# Tuning an antibody against a bacterial endonuclease/exonuclease/phosphatase family protein

Target sequence: MMVVNIHAVNFSLGVDVYSKQLLPIGDQIAHHSGPVIMAGDFNAWSRRRMNALYRFAREMSLRQVRFTDDQRRRAFGRPLDFVFYRGLNVSEASVLVTRASDHNPLLVEFSPGKPDK

Starting antibody Fv, heavy and light variable domains: VH: EVQLQESGPSLVKPSQTLSLTCSVTGDSITRGEQSWIRKFPGNKLEYMGYINRVGYTNYHPSLKSRISITRDTSKNQYYLQLNSVTTEDTATYYCARLDYDYWGQGTSVTVSS VL: DIVLTQSPATLSVTPGDSVSLSCRASQSVYDLLHWYQQKSHESPRLLIKYADERLSGIPSRFSGSGSGTDFTLSINSVETEDFGMYFCQQEFDDVYTFGGGTKLEIK

In silico complex, binder last:
Amino acid sequence: MMVVNIHAVNFSLGVDVYSKQLLPIGDQIAHHSGPVIMAGDFNAWSRRRMNALYRFAREMSLRQVRFTDDQRRRAFGRPLDFVFYRGLNVSEASVLVTRASDHNPLLVEFSPGKPDK
Amino acid sequence: EVQLQESGPSLVKPSQTLSLTCSVTGDSITRGEQSWIRKFPGNKLEYMGYINRVGYTNYHPSLKSRISITRDTSKNQYYLQLNSVTTEDTATYYCARLDYDYWGQGTSVTVSS
Amino acid sequence: DIVLTQSPATLSVTPGDSVSLSCRASQSVYDLLHWYQQKSHESPRLLIKYADERLSGIPSRFSGSGSGTDFTLSINSVETEDFGMYFCQQEFDDVYTFGGGTKLEIK
């Protein structure tokens, strides 16, 4: 199982810089045949960043964890923190509201999935 | 330059398996995501699912129990299988590369006894 | 499953009229919404991507607007070649969905 922890660039002159930091991660994920979890602060606060992130995740066959009562920290109406996965089943997903950080913790429980081809 | 062409039967009996082929020319099917979409009588579109460039698939939840999308990279073809068809599966079936807005011309399939 | 509701179902107009087609999503899809045209006996054609980005080669009389749950396709001065079906499609979810469509027809 591969686990990827990401803190994406907060500010850049364009989406090209944002997308470029994803390329080496994509190479590692593309060569991995087992389950994958990719999580962190993706700083996807703009349309172009969010589109780039979602396209990247889809190209890597990563699904996004959906949160009920989604209290993730947002900027310009968009969540900043994400959990993506492949080859696993989500059994539990929640956002823990706290005053201890400016980002609420994400809690996700996975169970084994069927092998992908 | 890229062309997609659907092929397969125009008539299938209820409870049988519908099998369609998409033949792709002008680019490799390993360079992108290949999709199946169908249009029902009454002009409703349904996204059925996809196979991505590395061979992973994802399907519409209502079809997941009976759909399969596969490919043969040596023939540059990808395939749709839909098991246990009913008259409600009567539609025009399209293969597509949506990210480039490439579509086949569509193939009409009728499910009838 | 993200439901896209298009209205009206049918829009009868005279060439030269200006029209607006509505698409409403059951939850926010941000700006990850696209507009397609399908004429009789043709495959769908992408007109507008990401709510407001007109594709190269699409006439400037077509424009898109909206974000979140409410989206509009506008056609300024409809031409005879514009009659057909119009669909919205969301790219937010892993499995895409299409709206029910709006038929644009001659009055």

The site on this bacterial protein is rich in arginine. At the start, the light chain covers the target's helical residues Arg47, Asn51, Tyr54 and Arg55 and reaches loop residues such as Arg66. The heavy chain meets the target's Arg58, Ser61 and Arg63.

Antibody residues are labelled heavy or light and numbered sequentially along each chain; unlabelled residues belong to the target. All structures and binding effects here are computed predictions, not measurements. Each step is compared with the parent sequence, the best design so far.

## 1. Light Asp31Ser

Q: Light Asp31, in CDR-L1, forms salt bridges with Arg47 and Arg78. Would serine be a predicted gain or loss for binding?

A: A large gain, and this becomes the parent sequence. Light Ser31 still rests against Arg47 and hydrogen-bonds to Asn51. The antibody shifts, bringing heavy Glu33 and heavy Tyr50 to Arg63, and that repositioning may matter more than the serine's own contacts.

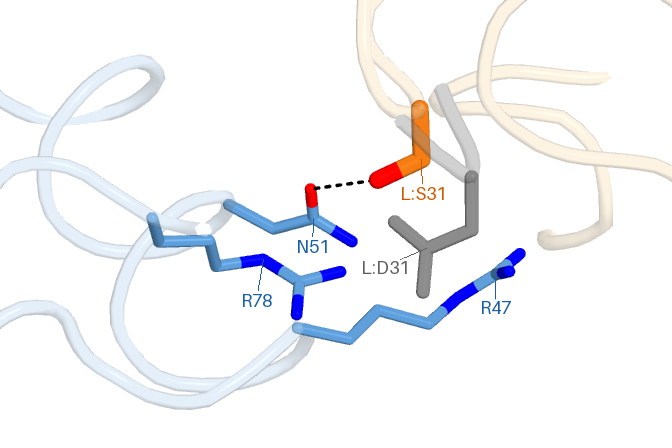
Light Asp31Ser with Arg47, Asn51 and Arg78, showing the old side chain in gray, the new in orange and target residues in blue. The close-ups each come from a single predicted structure, whose polar contacts are dashed; the text counts only contacts that most of the models share.

## 2. Light Asp93Tyr

Q: Light Asp93, in CDR-L3, pairs with Arg66. Where should the tyrosine variant rank in predicted binding?

A: About level with the parent sequence, which stays. The ring lies against Arg66, while light Asp94 gains a salt bridge to Arg63, perhaps offsetting the lost pairing.

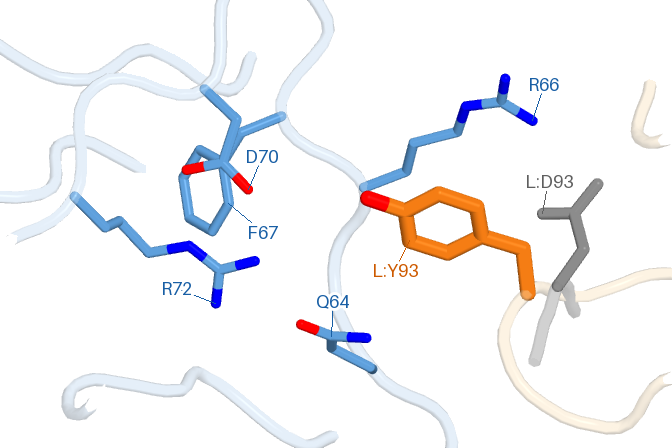
Light Asp93Tyr near Gln64, Arg66 and Phe67.

## 3. Heavy Tyr59Asn + light Asp93Glu

Q: Heavy Tyr59, in CDR-H2, has no lasting target contact, while light Asp93 pairs with Arg66. What is the expected affinity change?

A: A decrease, so neither is kept. Light Glu93 preserves the salt bridge, and heavy Asn59 makes no consistent contact. The contacts do not explain this loss.

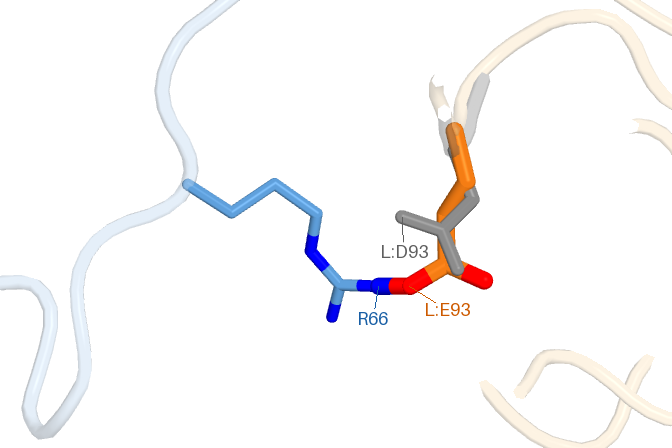
Light Asp93Glu beside Arg66.

## 4. Heavy Glu33Ser

Q: Heavy Glu33, in CDR-H1, forms salt bridges with Arg58 and Arg63. For modelled binding, is serine an upgrade or a downgrade?

A: A large downgrade, and it is dropped. The variant cannot be placed reliably on the target. A short, neutral side chain probably cannot stand in for an acid among these arginines.

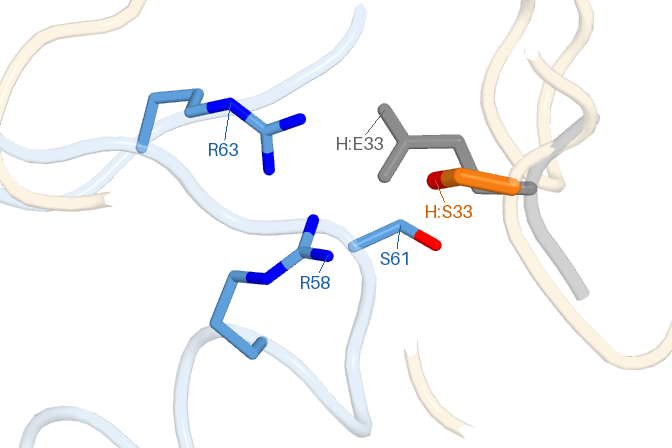
Heavy Glu33Ser, overlaid on the parent's pose, with Arg58, Ser61 and Arg63.

## 5. Light Tyr50Lys

Q: Light Tyr50, in CDR-L2, lies against Asn51 and Arg55. Would lysine bring a computed gain or loss?

A: A large loss, so tyrosine stays. No dependable binding arrangement emerges. Lysine removes a broad ring and brings positive charge near Arg55, and either could be responsible.

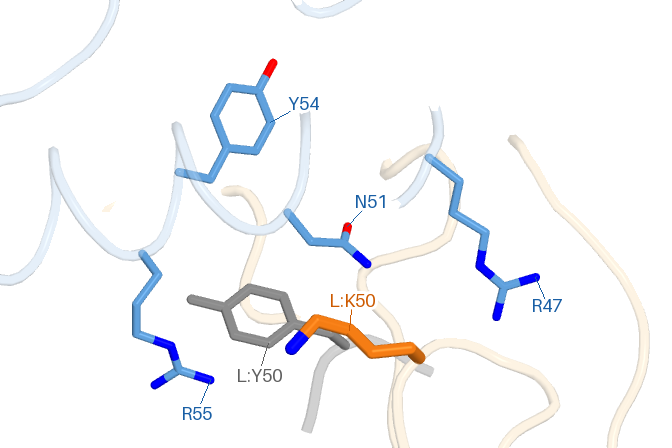
Light Tyr50Lys with Arg47, Asn51, Tyr54 and Arg55.

## 6. Heavy Val54Asp + light Val95Pro

Q: Heavy Val54, in CDR-H2, touches Ser33 and Arg86; light Val95, in CDR-L3, has no regular partner. How is this variant predicted to rank?

A: Above the parent sequence, and both replacements carry forward. Heavy Asp54 forms a salt bridge with Arg86 and hydrogen-bonds to the Gly34 backbone. Light Pro95 makes no lasting contact but may stiffen its loop. Their contributions cannot be separated.

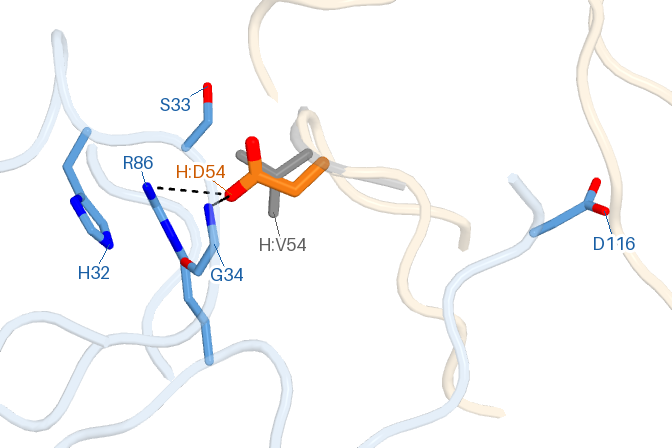
Heavy Val54Asp with Ser33, Gly34 and Arg86.

## 7. Light Ser31Arg + light Asp94Leu

Q: Light Ser31 contacts Arg47 and Asn51, and light Asp94, in CDR-L3, pairs with Arg63. How is affinity expected to change?

A: It falls sharply, and the pair is discarded. The complex has no trustworthy geometry. Adding a positive charge while removing a negative one plausibly suits this basic surface poorly, though neither replacement can be blamed alone.

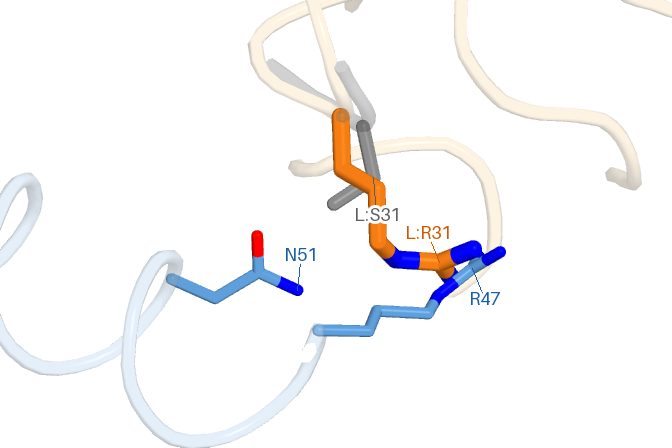
Light Ser31Arg, overlaid on the parent's pose, with Arg47 and Asn51.

## 8. Heavy Tyr50Gln + light Leu32Trp

Q: Heavy Tyr50, in CDR-H2, leans on Arg63, and light Leu32, in CDR-L1, on Tyr54. Is this a predicted upgrade or downgrade?

A: A large downgrade, leaving the parent sequence in place. The antibody's position becomes uncertain. Glutamine may give up useful aromatic packing, tryptophan may crowd the target helix, or both.

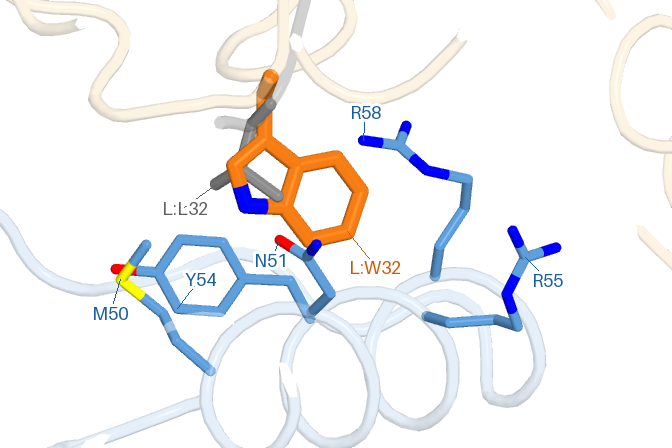
Light Leu32Trp with Asn51, Tyr54 and Arg55.

## 9. Light Tyr50Gln + light Asp94Tyr

Q: Light Tyr50 touches Asn51 and Arg55 and has a backbone hydrogen bond to Arg47; light Asp94 pairs with Arg63. Would modelled binding gain or lose?

A: It loses, so neither is kept. Light Gln50 retains Arg47 and Asn51 but lets go of Arg55, while light Tyr94 meets Arg63 without a salt bridge. The pose also moves. Reduced packing on the helix is one possible cause.

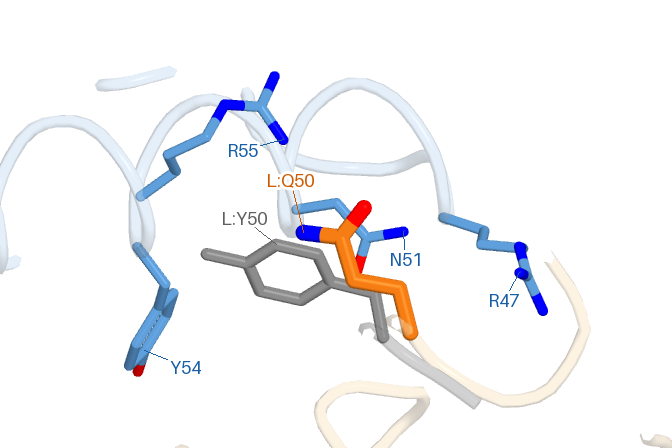
Light Tyr50Gln with Arg47, Asn51 and Arg55.

## 10. Heavy Arg53Lys + light Phe92Tyr

Q: Heavy Arg53, in CDR-H2, contacts the Ala30 backbone and Ser61, close to Arg86. Light Phe92, in CDR-L3, sits against Tyr54, Gln64 and Arg66. Where does the prediction place this pair?

A: About level with the parent sequence, which stays. Heavy Lys53 hydrogen-bonds to the His32 backbone and remains near the like-charged Arg86; light Tyr92 keeps the ring's contacts. Conserving charge and aromatic shape probably explains the similarity.

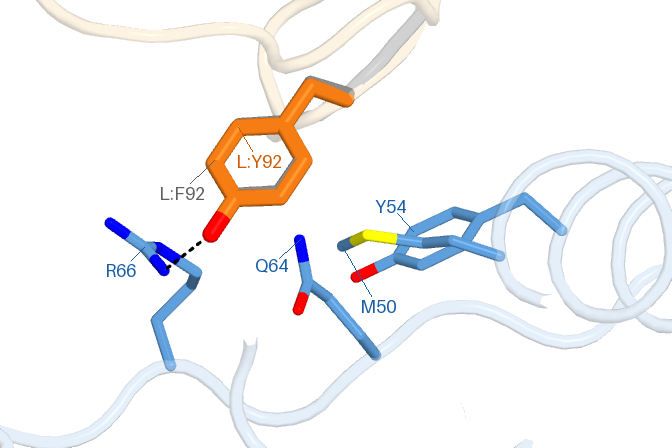
Light Phe92Tyr with Tyr54, Gln64 and Arg66.

## 11. Heavy Asp54Glu + heavy Tyr56Gln

Q: Heavy Asp54 engages Gly34 and Arg86. Its CDR-H2 neighbour, heavy Tyr56, covers Pro35, Gly87 and Gly113 through Pro115. What affinity change is expected?

A: A decrease, and the pair is dropped. Heavy Glu54 keeps the Arg86 salt bridge but loses the Gly34 hydrogen bond. Heavy Gln56 trades broad packing for a hydrogen bond to the Gly87 backbone. Either change could account for the decline.

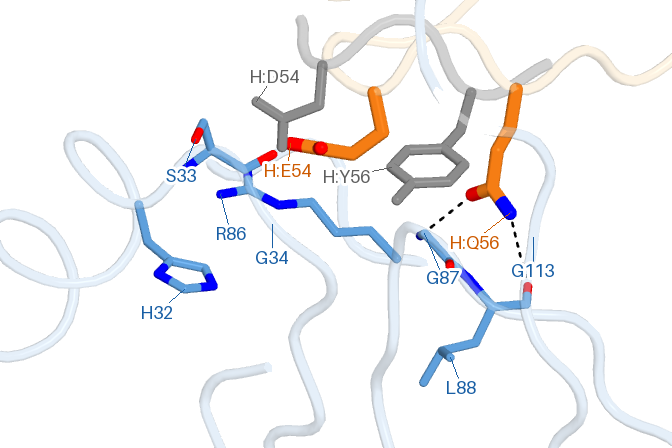
Heavy Asp54Glu + heavy Tyr56Gln with Gly34, Arg86 and Gly87.

## 12. Light Ser31Asp + light Phe92Tyr

Q: Light Ser31 contacts Arg47 and Asn51; light Phe92 touches Tyr54, Gln64 and Arg66. Is the variant a computed upgrade or downgrade?

A: Neither; it is a sideways move and is not adopted. Light Asp31 regains its Arg47 and Arg78 salt bridges, and light Tyr92 loses Arg66. Undoing step 1 costs little here, suggesting that serine's advantage depends on the surrounding sequence and pose.

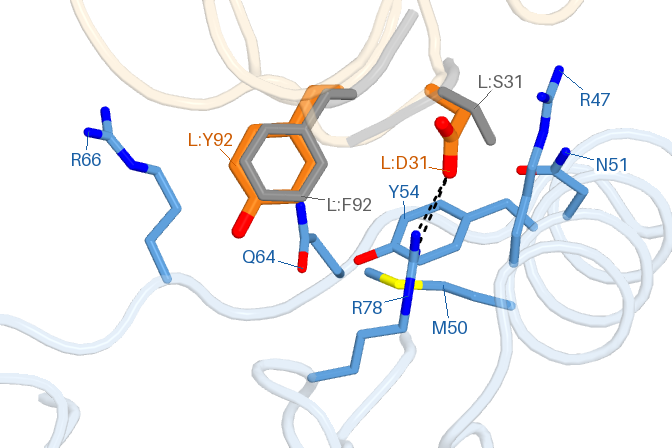
Light Ser31Asp + light Phe92Tyr with Arg47, Tyr54, Gln64 and Arg78.

## 13. Light Tyr50Phe + light Asp52Pro

Q: In CDR-L2, light Tyr50 contacts Arg47, Asn51 and Arg55, while light Asp52 pairs with Arg47. Is a gain or a loss predicted?

A: A large loss, so the parent sequence stands. Light Phe50 touches only Arg55, and light Pro52 has no stable partner. Releasing Arg47 is a likely cause, and proline may also distort the loop.

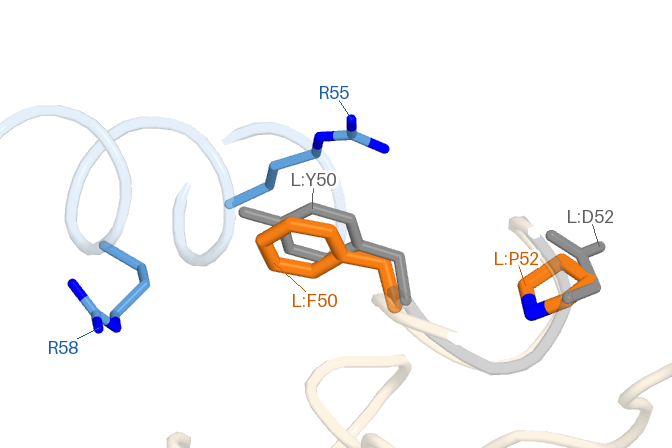
Light Tyr50Phe + light Asp52Pro near Arg55 and Arg58, with the parent overlaid on the variant's pose.

## 14. Light Asp94His

Q: Light Asp94 lies against Arg63 and forms a salt bridge with it. How should histidine rank in modelled binding?

A: About level with the parent sequence, which is retained. Light His94 still touches Arg63 and hydrogen-bonds to it, although heavy Glu33 and heavy Tyr50 lose that arginine. Negative charge therefore seems dispensable at light position 94.

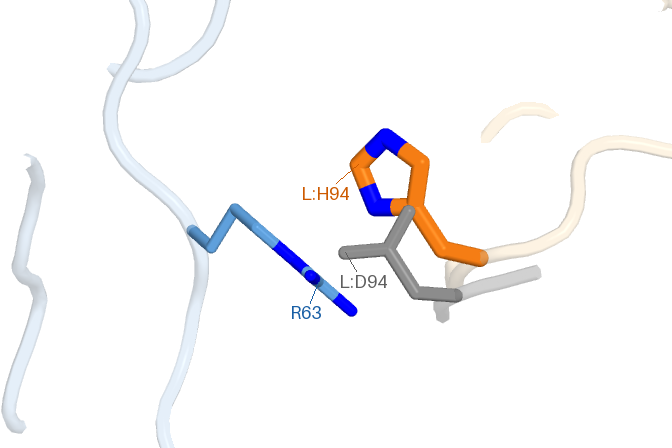
Light Asp94His beside Arg63.

## 15. Heavy Tyr56Trp + light Asp94His

Q: Heavy Tyr56 covers Pro35, Gly87 and Gly113 through Pro115, and light Asp94 pairs with Arg63. What is the expected effect on affinity?

A: An increase, and both replacements are kept. In a shifted pose, heavy Trp56 spreads across Ser33, Gly34, Arg86 and Lys117, with a backbone hydrogen bond to Ser61. Light His94 rests on Arg63, while heavy Glu33 and heavy Tyr50 gain contacts with Arg58. Since histidine alone changes little in step 14, the larger ring probably drives the gain, at least in this pairing.

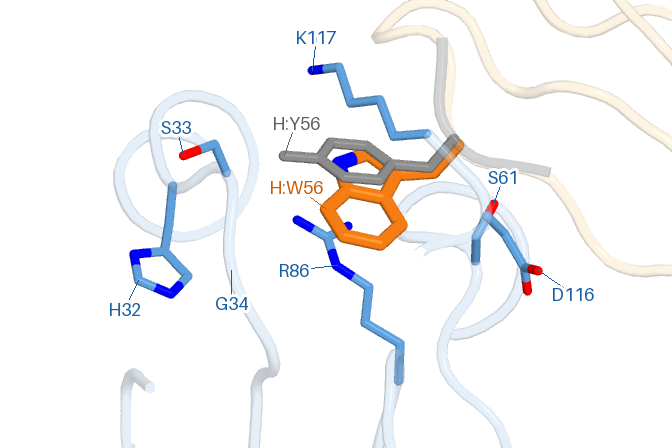
Heavy Tyr56Trp near Ser33, Gly34, Arg86 and Lys117, with the parent overlaid on the variant's pose.

## What this target wants

The best design comes from step 15 and is predicted to bind far better than the start, with a confidently modelled interface. It carries heavy Val54Asp + heavy Tyr56Trp + light Asp31Ser + light Asp94His + light Val95Pro.

Final sequence: VH: EVQLQESGPSLVKPSQTLSLTCSVTGDSITRGEQSWIRKFPGNKLEYMGYINRDGWTNYHPSLKSRISITRDTSKNQYYLQLNSVTTEDTATYYCARLDYDYWGQGTSVTVSS VL: DIVLTQSPATLSVTPGDSVSLSCRASQSVYSLLHWYQQKSHESPRLLIKYADERLSGIPSRFSGSGSGTDFTLSINSVETEDFGMYFCQQEFDHPYTFGGGTKLEIK

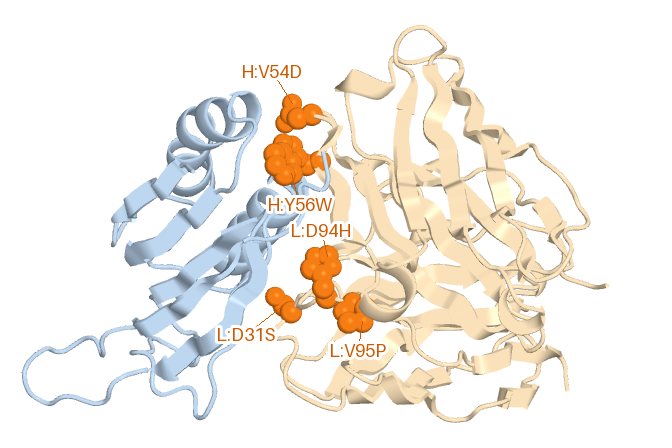
The final complex, with the target pale blue, the antibody pale orange and side chains that differ from the start as orange spheres.

The predictions favor well-placed acids facing the target's arginines. Heavy Glu33 at Arg58 has the most direct support. The final model also pairs light Asp52 with Arg47, light Glu91 with Arg58 and light Asp93 with Arg66. Not every salt bridge is needed, however: light position 31 does well with a small polar serine, light 93 tolerates tyrosine, and light 94 accepts histidine. Heavy Asp54 is favored together with light Pro95, though its Arg86 salt bridge is absent from the final pose.

They also favor broad packing surfaces: tryptophan at heavy 56, tyrosine at position 50 of both chains, and light Leu32 with an aromatic light 92 against Tyr54. They argue against neutralizing heavy Glu33, adding positive charge at light 31 or 50, swapping interface tyrosines for glutamine, enlarging light Leu32 or putting proline at light 52. Apart from heavy Glu33Ser and light Tyr50Lys, those warnings come from paired replacements and are less certain individually.